The target is a DNA-binding protein from Burkholderiales.

Target sequence: MKNDVLDARGPDARYAAALAAGRWEVQRCNACRQVIFFPRTACPHCGSADYDWFAPSGRGVVHATTVMRRPAKAGGDLHLCLVDLEEGFRMMSRVEEADPASVAIGDRVAAYVGQAGETPLVLFRMAGDAQ

Starting binder sequence: QPALFLLSPKEKIGAVALLAISIIKHYLRKKVSSKKVIDDIKEVFSFVPEYGPELIPLFQSVIDFKKARKDISKLLERLEKLEEEVEEAIEKDQ

Computed backbone of the complex, before any changes:
């Protein structure tokens, strides 16, 4: 199914529904073959409206990392990063389940579907590779 | 940006600024061209384009890439000071 015209909510709703079901699915343009992230009705790289949804592997590499320090009343310290996904796109996210200060540029990470409050989102954990 | 969910506007600006500083500090030790560093910073800002007017001035007065090639230690000191100023601004917003 190239575009889900029966889903009147559009690609944002399609992405969110998949995440709510525990699936991370993103778009790939059929004309230029580039990954489209964030969800869109047309490819921002070439303008084509011809795309498919697919599940990326979730394997990525940390491109940038920081710890934003916050007082406990504001929610405490927060990790923030940019991750290069092996399919050739980059996203902003967080590495969880590790000491935020231990995350370094070049670290290998794996995506999972987590939550911020009740909102599902893609988060990352350190990949247990043979480093 | 879902990663910035529930953050205040100042917190969003601060978080992106800290990410940009992280990239600059990393590349200063790697003999990477100033064009590549600038392109990476622009990409970081592109994740929150509505905050470009706040982000760009923070870095223009600190980063002189011609001088950075002469004295990396001095630029690292400036970046650490900017990092502290950003953290202080976030604290005051709390």
């Amino acid at each position: 199914m190239k575009n889900d015209v029966l889903d009147a909510r559009g690609p944002d709703a399609r992405y969110a529904a998949a995440l709510a079901a525990g699936r991370w699915e993103v778009q790939r343009c059929n004309a230029c073959r580039q990954v489209i992230f964030f969800p869109r009705t047309a490819c921002p790289h070439c303008g084509s409206a011809d795309y498919d949804w697919f599940a990326p592997s979730g394997r990525g590499v940390v491109h940038a990392t920081t710890v934003m320090r916050r007082p406990a009343k504001a929610g405490g310290d927060l990790h923030l990063c940019l991750v290069d996904l092996e399919e050739g796109f980059r996203m902003m996210s967080r590495v969880e389940e590790a000491d935020p200060a231990s995350v370094a540029i070049g670290d290998r990470v794996a995506a999972y579907v987590g939550q911020a409050g009740e909102t599902p989102l893609v988060l990352f954990r350190m990949a247990g590779d043979a480093q | 940006q879902p990663a910035l969910f529930l953050l205040s506007p100042k917190e969003k600006i601060g978080a992106v600024a800290l990410l940009a500083i992280s990239i600059i500090k990393h590349y200063l030790r790697k003999k990477v061209s100033s064009k590549k560093v600038i392109d990476d910073i622009k990409e970081v800002f592109s994740f929150v384009p509505e905050y470009g007017p706040e982000l760009i001035p923070l870095f223009q007065s600190v980063i002189d890439f011609k001088k950075a090639r002469k004295d990396i230690s001095k630029l690292l000191e400036r970046l650490e000071k900017l990092e502290e100023e950003v953290e202080e601004a976030i604290e005051k917003d709390q």

Every structure and binding outcome here comes from prediction, and none has been measured.

## Candidate 1

Q: Is L19K predicted to undermine what the starting binder, the first incumbent, does well?

A: Yes, severely. In the binder's first helix, Leu19 rests on the target's Ala64, Thr65, Thr66, Leu80 and Cys81. With lysine, the model finds no reliable binding position, probably because burying a charge on this largely nonpolar patch is costly.

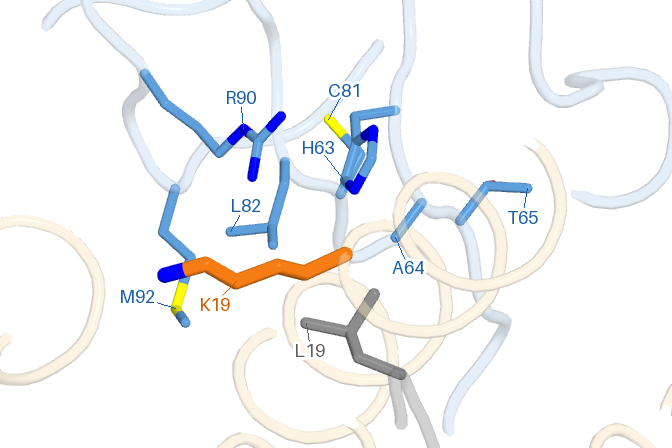
L19K laid onto the starting pose, with the old side chain gray, the new one orange and target residues, including Ala64, Thr65 and Cys81, blue. Here and below, any dashes link polar atoms that lie close in one sampled model; the discussion ignores those that don't recur across predictions.

## Candidate 2

Q: Is E11K expected to hurt or help binding?

A: It is expected to hurt. Glu11, also in helix 1, lies against the target's Met68 and forms a salt bridge with its Arg70. Lysine only grazes the methionine and loses the bridge, and the two positive charges may repel.

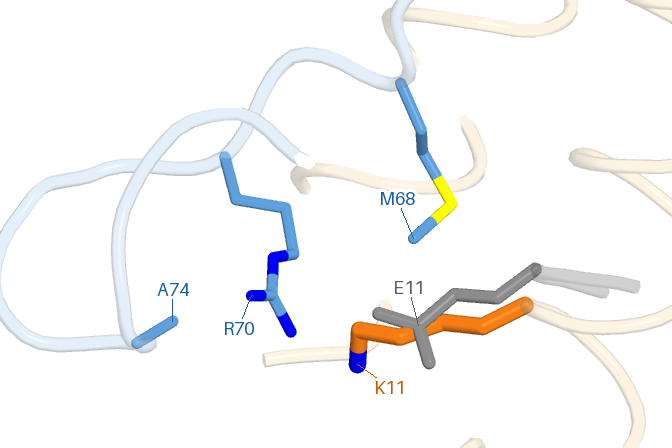
E11K with target residues Met68, Arg70 and Ala74.

## Candidate 3

Q: True or false: in the model, F5H costs the binder some binding.

A: False; predicted binding is retained. Phe5, in the binder's opening loop, just brushes the target's Arg94, Ala116 and Thr119. Histidine settles against Ala116 and hydrogen-bonds to Thr119, but these contacts bring no clear advantage, so the incumbent stays.

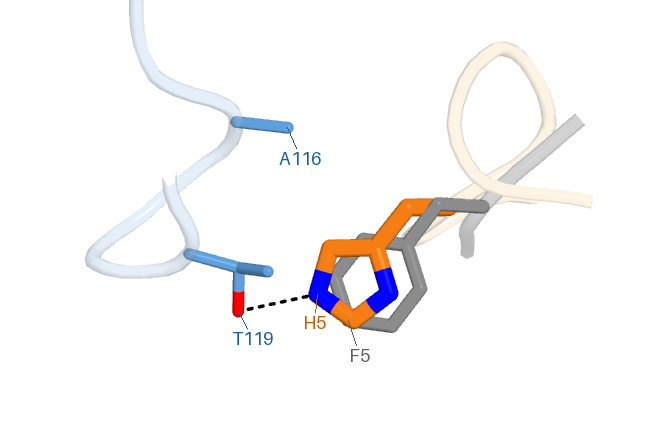
F5H with target residues Ala116 and Thr119.

## Candidate 4

Q: True or false: F47N is predicted to outperform the incumbent.

A: False, it is predicted to underperform. From helix 2, Phe47 covers the target's Leu82, Arg90 and Met92. The smaller, polar asparagine reaches only Met92, suggesting that this surface needs broader nonpolar coverage.

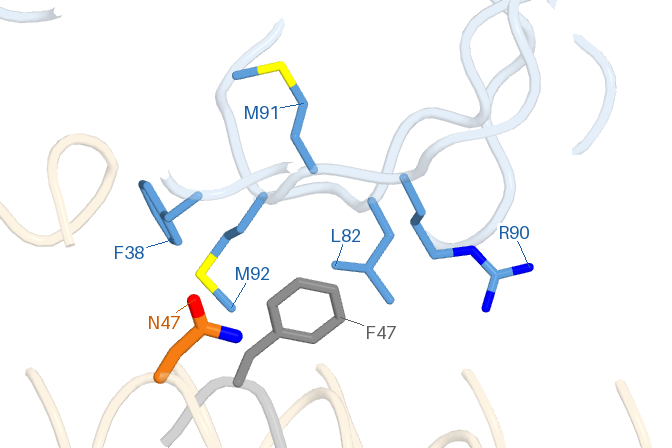
F47N with target residues including Leu82, Arg90 and Met92.

## Candidate 5

Q: Does the E11I variant lose predicted affinity?

A: Yes, a great deal. Isoleucine keeps contact with the target's Met68 but cannot pair with its Arg70, and the binder's Leu7 also leaves Met68. Both replacements for Glu11 sacrifice the salt bridge, which argues for an acid here, though it does not explain why isoleucine fares worse than lysine.

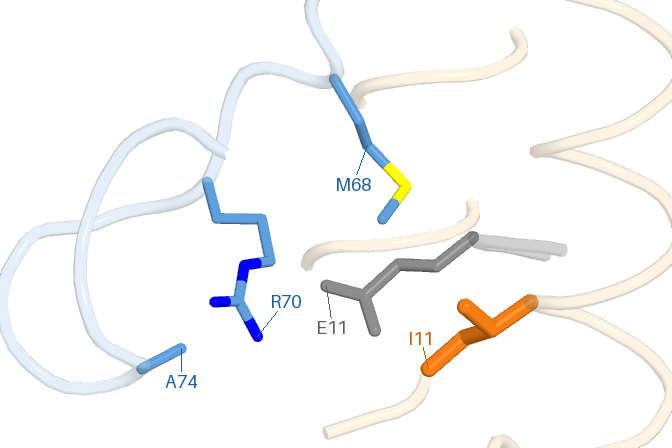
E11I with target residues Met68, Arg70 and Ala74.

## Candidate 6

Q: Summarise the predicted binding consequence of Q1L with A3I.

A: Essentially unaltered binding. At the binder's tip, Leu1 loses most of glutamine's contact with the target's Phe38 and Met92. Ile3 reaches the target's Leu80 and Leu121 but gives up alanine's Met92 contact and backbone hydrogen bond to Arg94. Gains and losses may cancel, and neither mutation is kept.

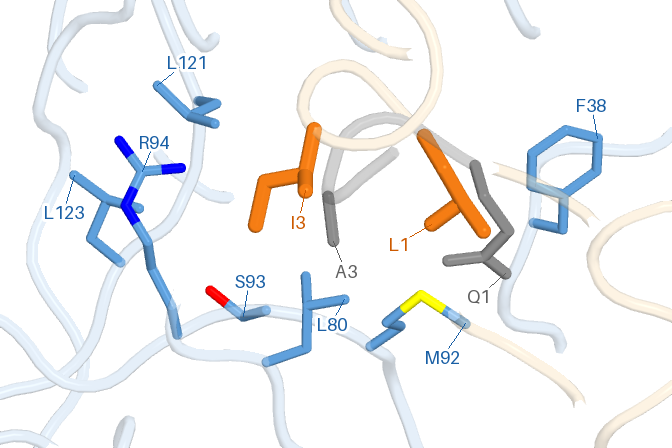
Q1L and A3I with target residues including Phe38, Leu80, Met92 and Arg94.

## Candidate 7

Q: Is D40L predicted to undermine the incumbent's hold on the target?

A: No, it is predicted to build on it, and becomes the incumbent. Asp40, in helix 2, hydrogen-bonds to the target's His63, whereas leucine makes no lasting target contact. Instead, the binder's Glu43 now hydrogen-bonds to His63 and its Ile23 packs against that ring. The benefit seems indirect: removing the aspartate may free the histidine for better partners.

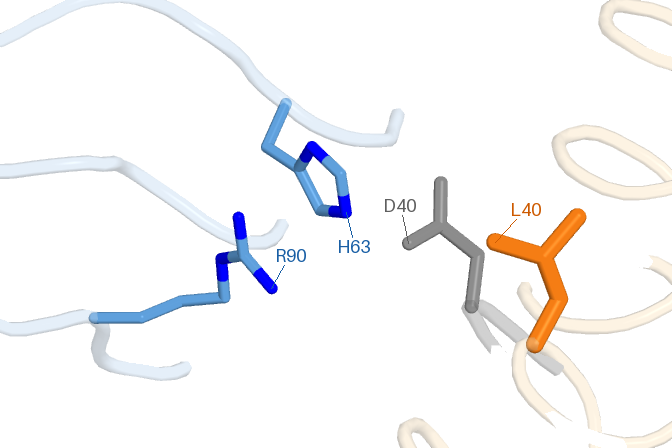
D40L with target residues His63 and Arg90.

## Candidate 8

Q: Is L4I with H26Y expected to hurt or help binding?

A: It is expected to hurt badly. Ile4, in the opening loop, still meets the target's Leu80 and Met92, and Tyr26, in helix 1, still meets its Ile105. Elsewhere, the binder's Ile23 and Glu43 lose their contacts with the target's His63. That may matter, but the unchanged local contacts cannot identify the mutation responsible.

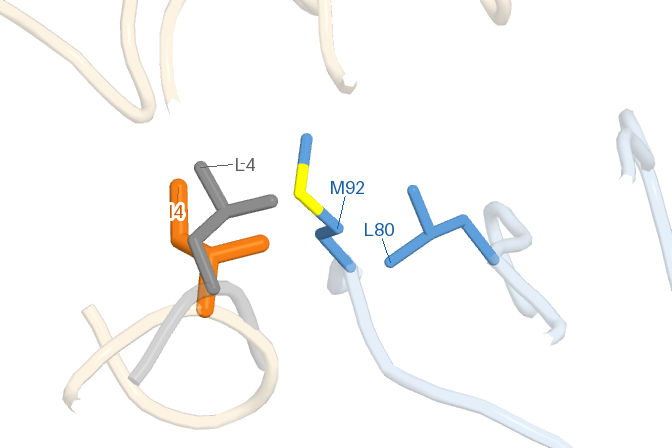
L4I with target residues Leu80 and Met92.

## Candidate 9

Q: True or false: in the model, F47W costs the binder some binding.

A: True, much predicted binding is lost. Tryptophan keeps the target's Leu82, Arg90 and Met92 and trades Met91 for Phe38. The binder's Ile23 and Glu43 again lose their contacts with the target's His63, so the bulkier ring may nudge helix 2 out of place.

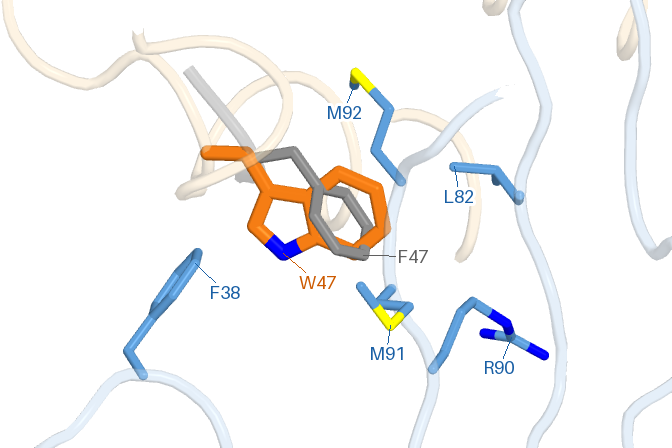
F47W with target residues Phe38, Leu82, Arg90, Met91 and Met92.

## Candidate 10

Q: True or false: P2M with L19F is predicted to outperform the incumbent.

A: False, it is predicted to fall far short. Met2 loses proline's contact with the target's Leu121. Phe19 keeps leucine's partners and adds the target's Met92, but the binder shifts, and its Ala3 loses the backbone hydrogen bond to the target's Arg94. A crowded position 19 or a looser opening loop could be responsible.

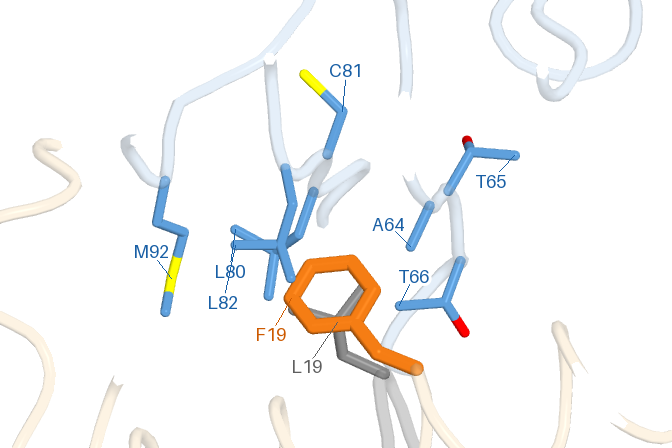
L19F with target residues including Ala64, Thr66, Leu80 and Met92.

## Candidate 11

Q: Does the variant with S22N and I23L lose predicted affinity?

A: No, it gains predicted affinity, and both helix 1 mutations join D40L in the incumbent. Ser22 hydrogen-bonds to the backbone of the target's Thr65, while the longer asparagine bonds to Thr66. Leu23 keeps isoleucine's contacts with the target's His63 and Ala64, and the binder's Glu43 now also packs against His63. The fit along this strand may be better, but neither mutation can be credited alone.

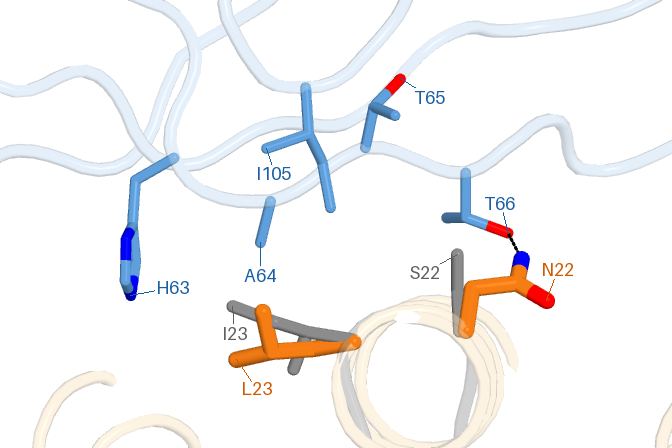
S22N and I23L with target residues including His63, Ala64, Thr65 and Thr66.

## Candidate 12

Q: Summarise the predicted binding consequence of V37I with F47W.

A: Reduced binding. Position 37, in helix 2, has no stable target contact with either side chain. Trp47 adds the target's Phe38 to phenylalanine's partners, but the binder's Glu43 separates from the target's His63. This echoes F47W alone, so the large ring is the likelier cause.

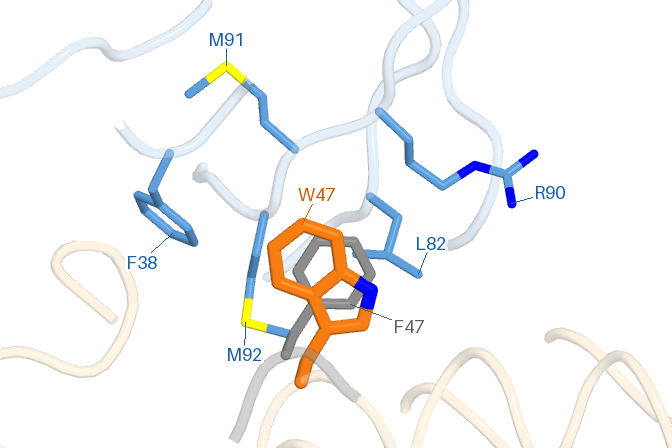
F47W with target residues Phe38, Leu82, Arg90, Met91 and Met92.

## Candidate 13

Q: Is L19I with E87L predicted to undermine the incumbent's hold on the target?

A: Yes, severely. Ile19 gains the target's Met92 but loses Ala64, Thr65 and Cys81, perhaps because it branches closer to the backbone than leucine. In helix 5, Leu87 replaces glutamate's salt bridge to the target's Arg69 with packing on Met68 and Arg69. The binder's Glu84 takes over that bridge, which casts more suspicion on L19I without isolating it.

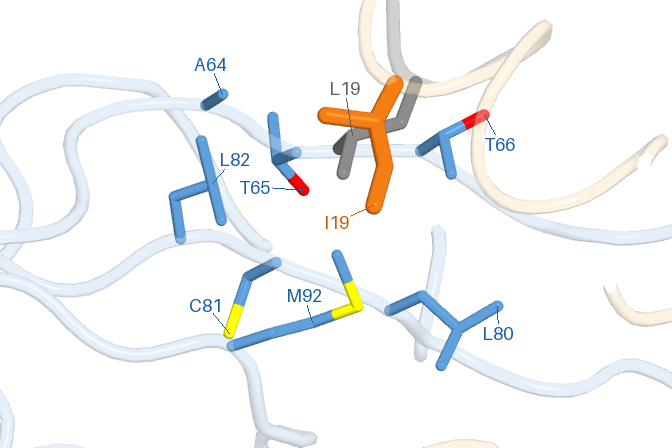
L19I with target residues including Ala64, Thr65, Cys81 and Met92.

## Candidate 14

Q: Is E11Y with L18K expected to hurt or help binding?

A: It is expected to hurt badly. In this incumbent, Glu11 contacts only the target's Met68, and tyrosine adds Arg70. Lys18, also in helix 1, keeps leucine's contact with the target's Thr66 and hydrogen-bonds to its Val67 backbone. These added contacts do not explain the decline, though removing an acid and adding a base near target arginines may be unfavorable.

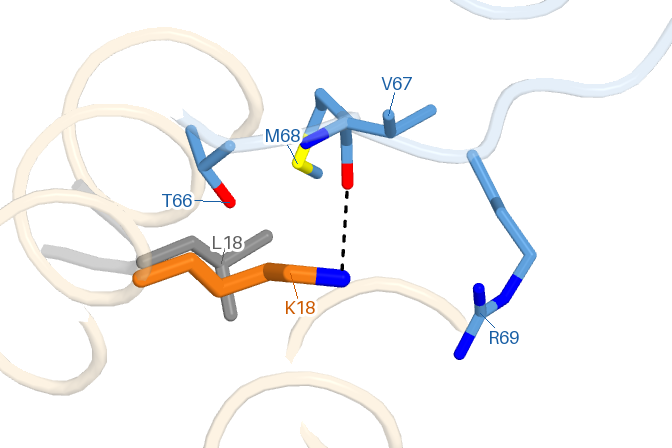
L18K with target residues Thr66, Val67, Met68 and Arg69.

## Candidate 15

Q: True or false: in the model, L18S with E43D costs the binder some binding.

A: True, predicted binding drops. Ser18 still touches the target's Thr66 and adds a hydrogen bond to it. Asp43, however, loses glutamate's hold on the target's His63 and its salt bridge with Arg90. The charge is the same, so shorter reach is a plausible cause, though the smaller residue at 18 may contribute.

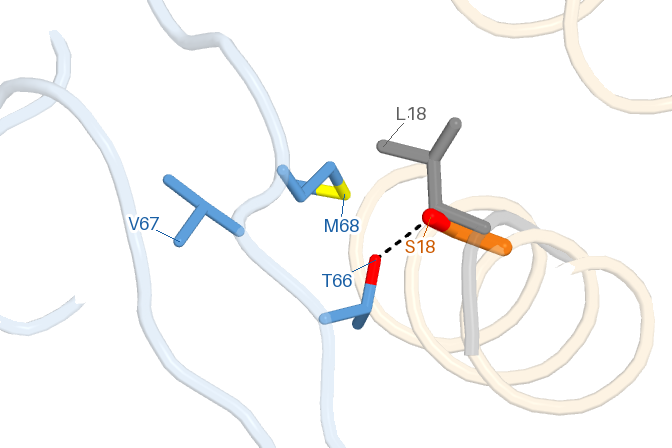
L18S with target residues Thr66, Val67 and Met68.

## Candidate 16

Q: True or false: F5Y with L18A is predicted to outperform the incumbent.

A: False, it is predicted to do far worse. Tyr5 keeps the target's Thr119 but loses Ala116, while Ala18 still touches its Thr66. The binder's Asn22 and Glu43 lose their hydrogen bonds to the target's Thr66 and His63, respectively. Alanine's small side chain may support helix 1 poorly, but the mutations' effects cannot be separated.

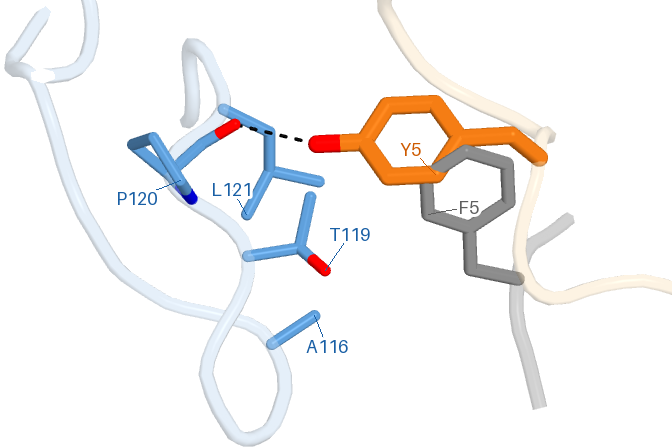
F5Y with target residues Ala116, Thr119, Pro120 and Leu121.

## The final design

The best design is candidate 11, carrying S22N, I23L and D40L. It is predicted to bind far better than the starting binder, with a confidently modelled interface.

Final sequence: QPALFLLSPKEKIGAVALLAINLIKHYLRKKVSSKKVIDLIKEVFSFVPEYGPELIPLFQSVIDFKKARKDISKLLERLEKLEEEVEEAIEKDQ

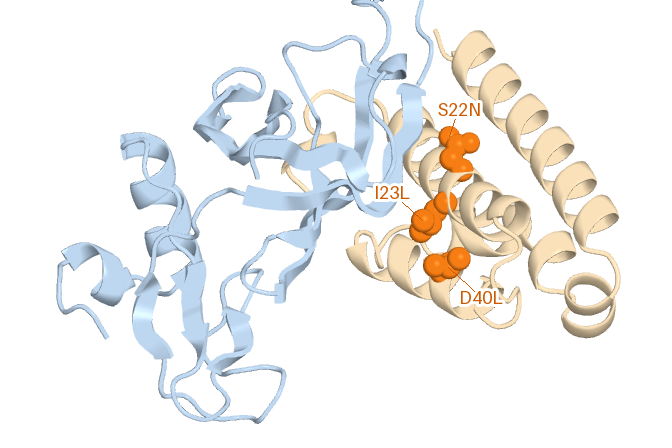
The final complex, with the target pale blue, the binder pale orange and the side chains that differ from the start as orange spheres.

The predictions favor nonpolar side chains of the right size on the target's strands: leucine at binder position 19, over the target's Ala64 to Thr66 and Leu80 to Leu82, and phenylalanine at 47, over its Leu82 and Arg90 to Met92. They disfavor lysine at 19 and either asparagine or tryptophan at 47. Other shapes at 19 and replacements for Leu18 also fare poorly, though only tested alongside other mutations.

Around this core, the predictions favor glutamate at binder position 43, long enough to reach the target's His63 and Arg90, with leucine rather than aspartate at 40. Asn22 and Leu23 are favored as a pair against the target's His63, Ala64 and Thr66. Glutamate is preferred to lysine or isoleucine at 11, near the target's Met68 and Arg70, although its salt bridge is absent from the final model. The binder's opening loop tolerates some changes without gain. Above all, the predictions warn against adding a local contact at the cost of the arrangement around the target's His63.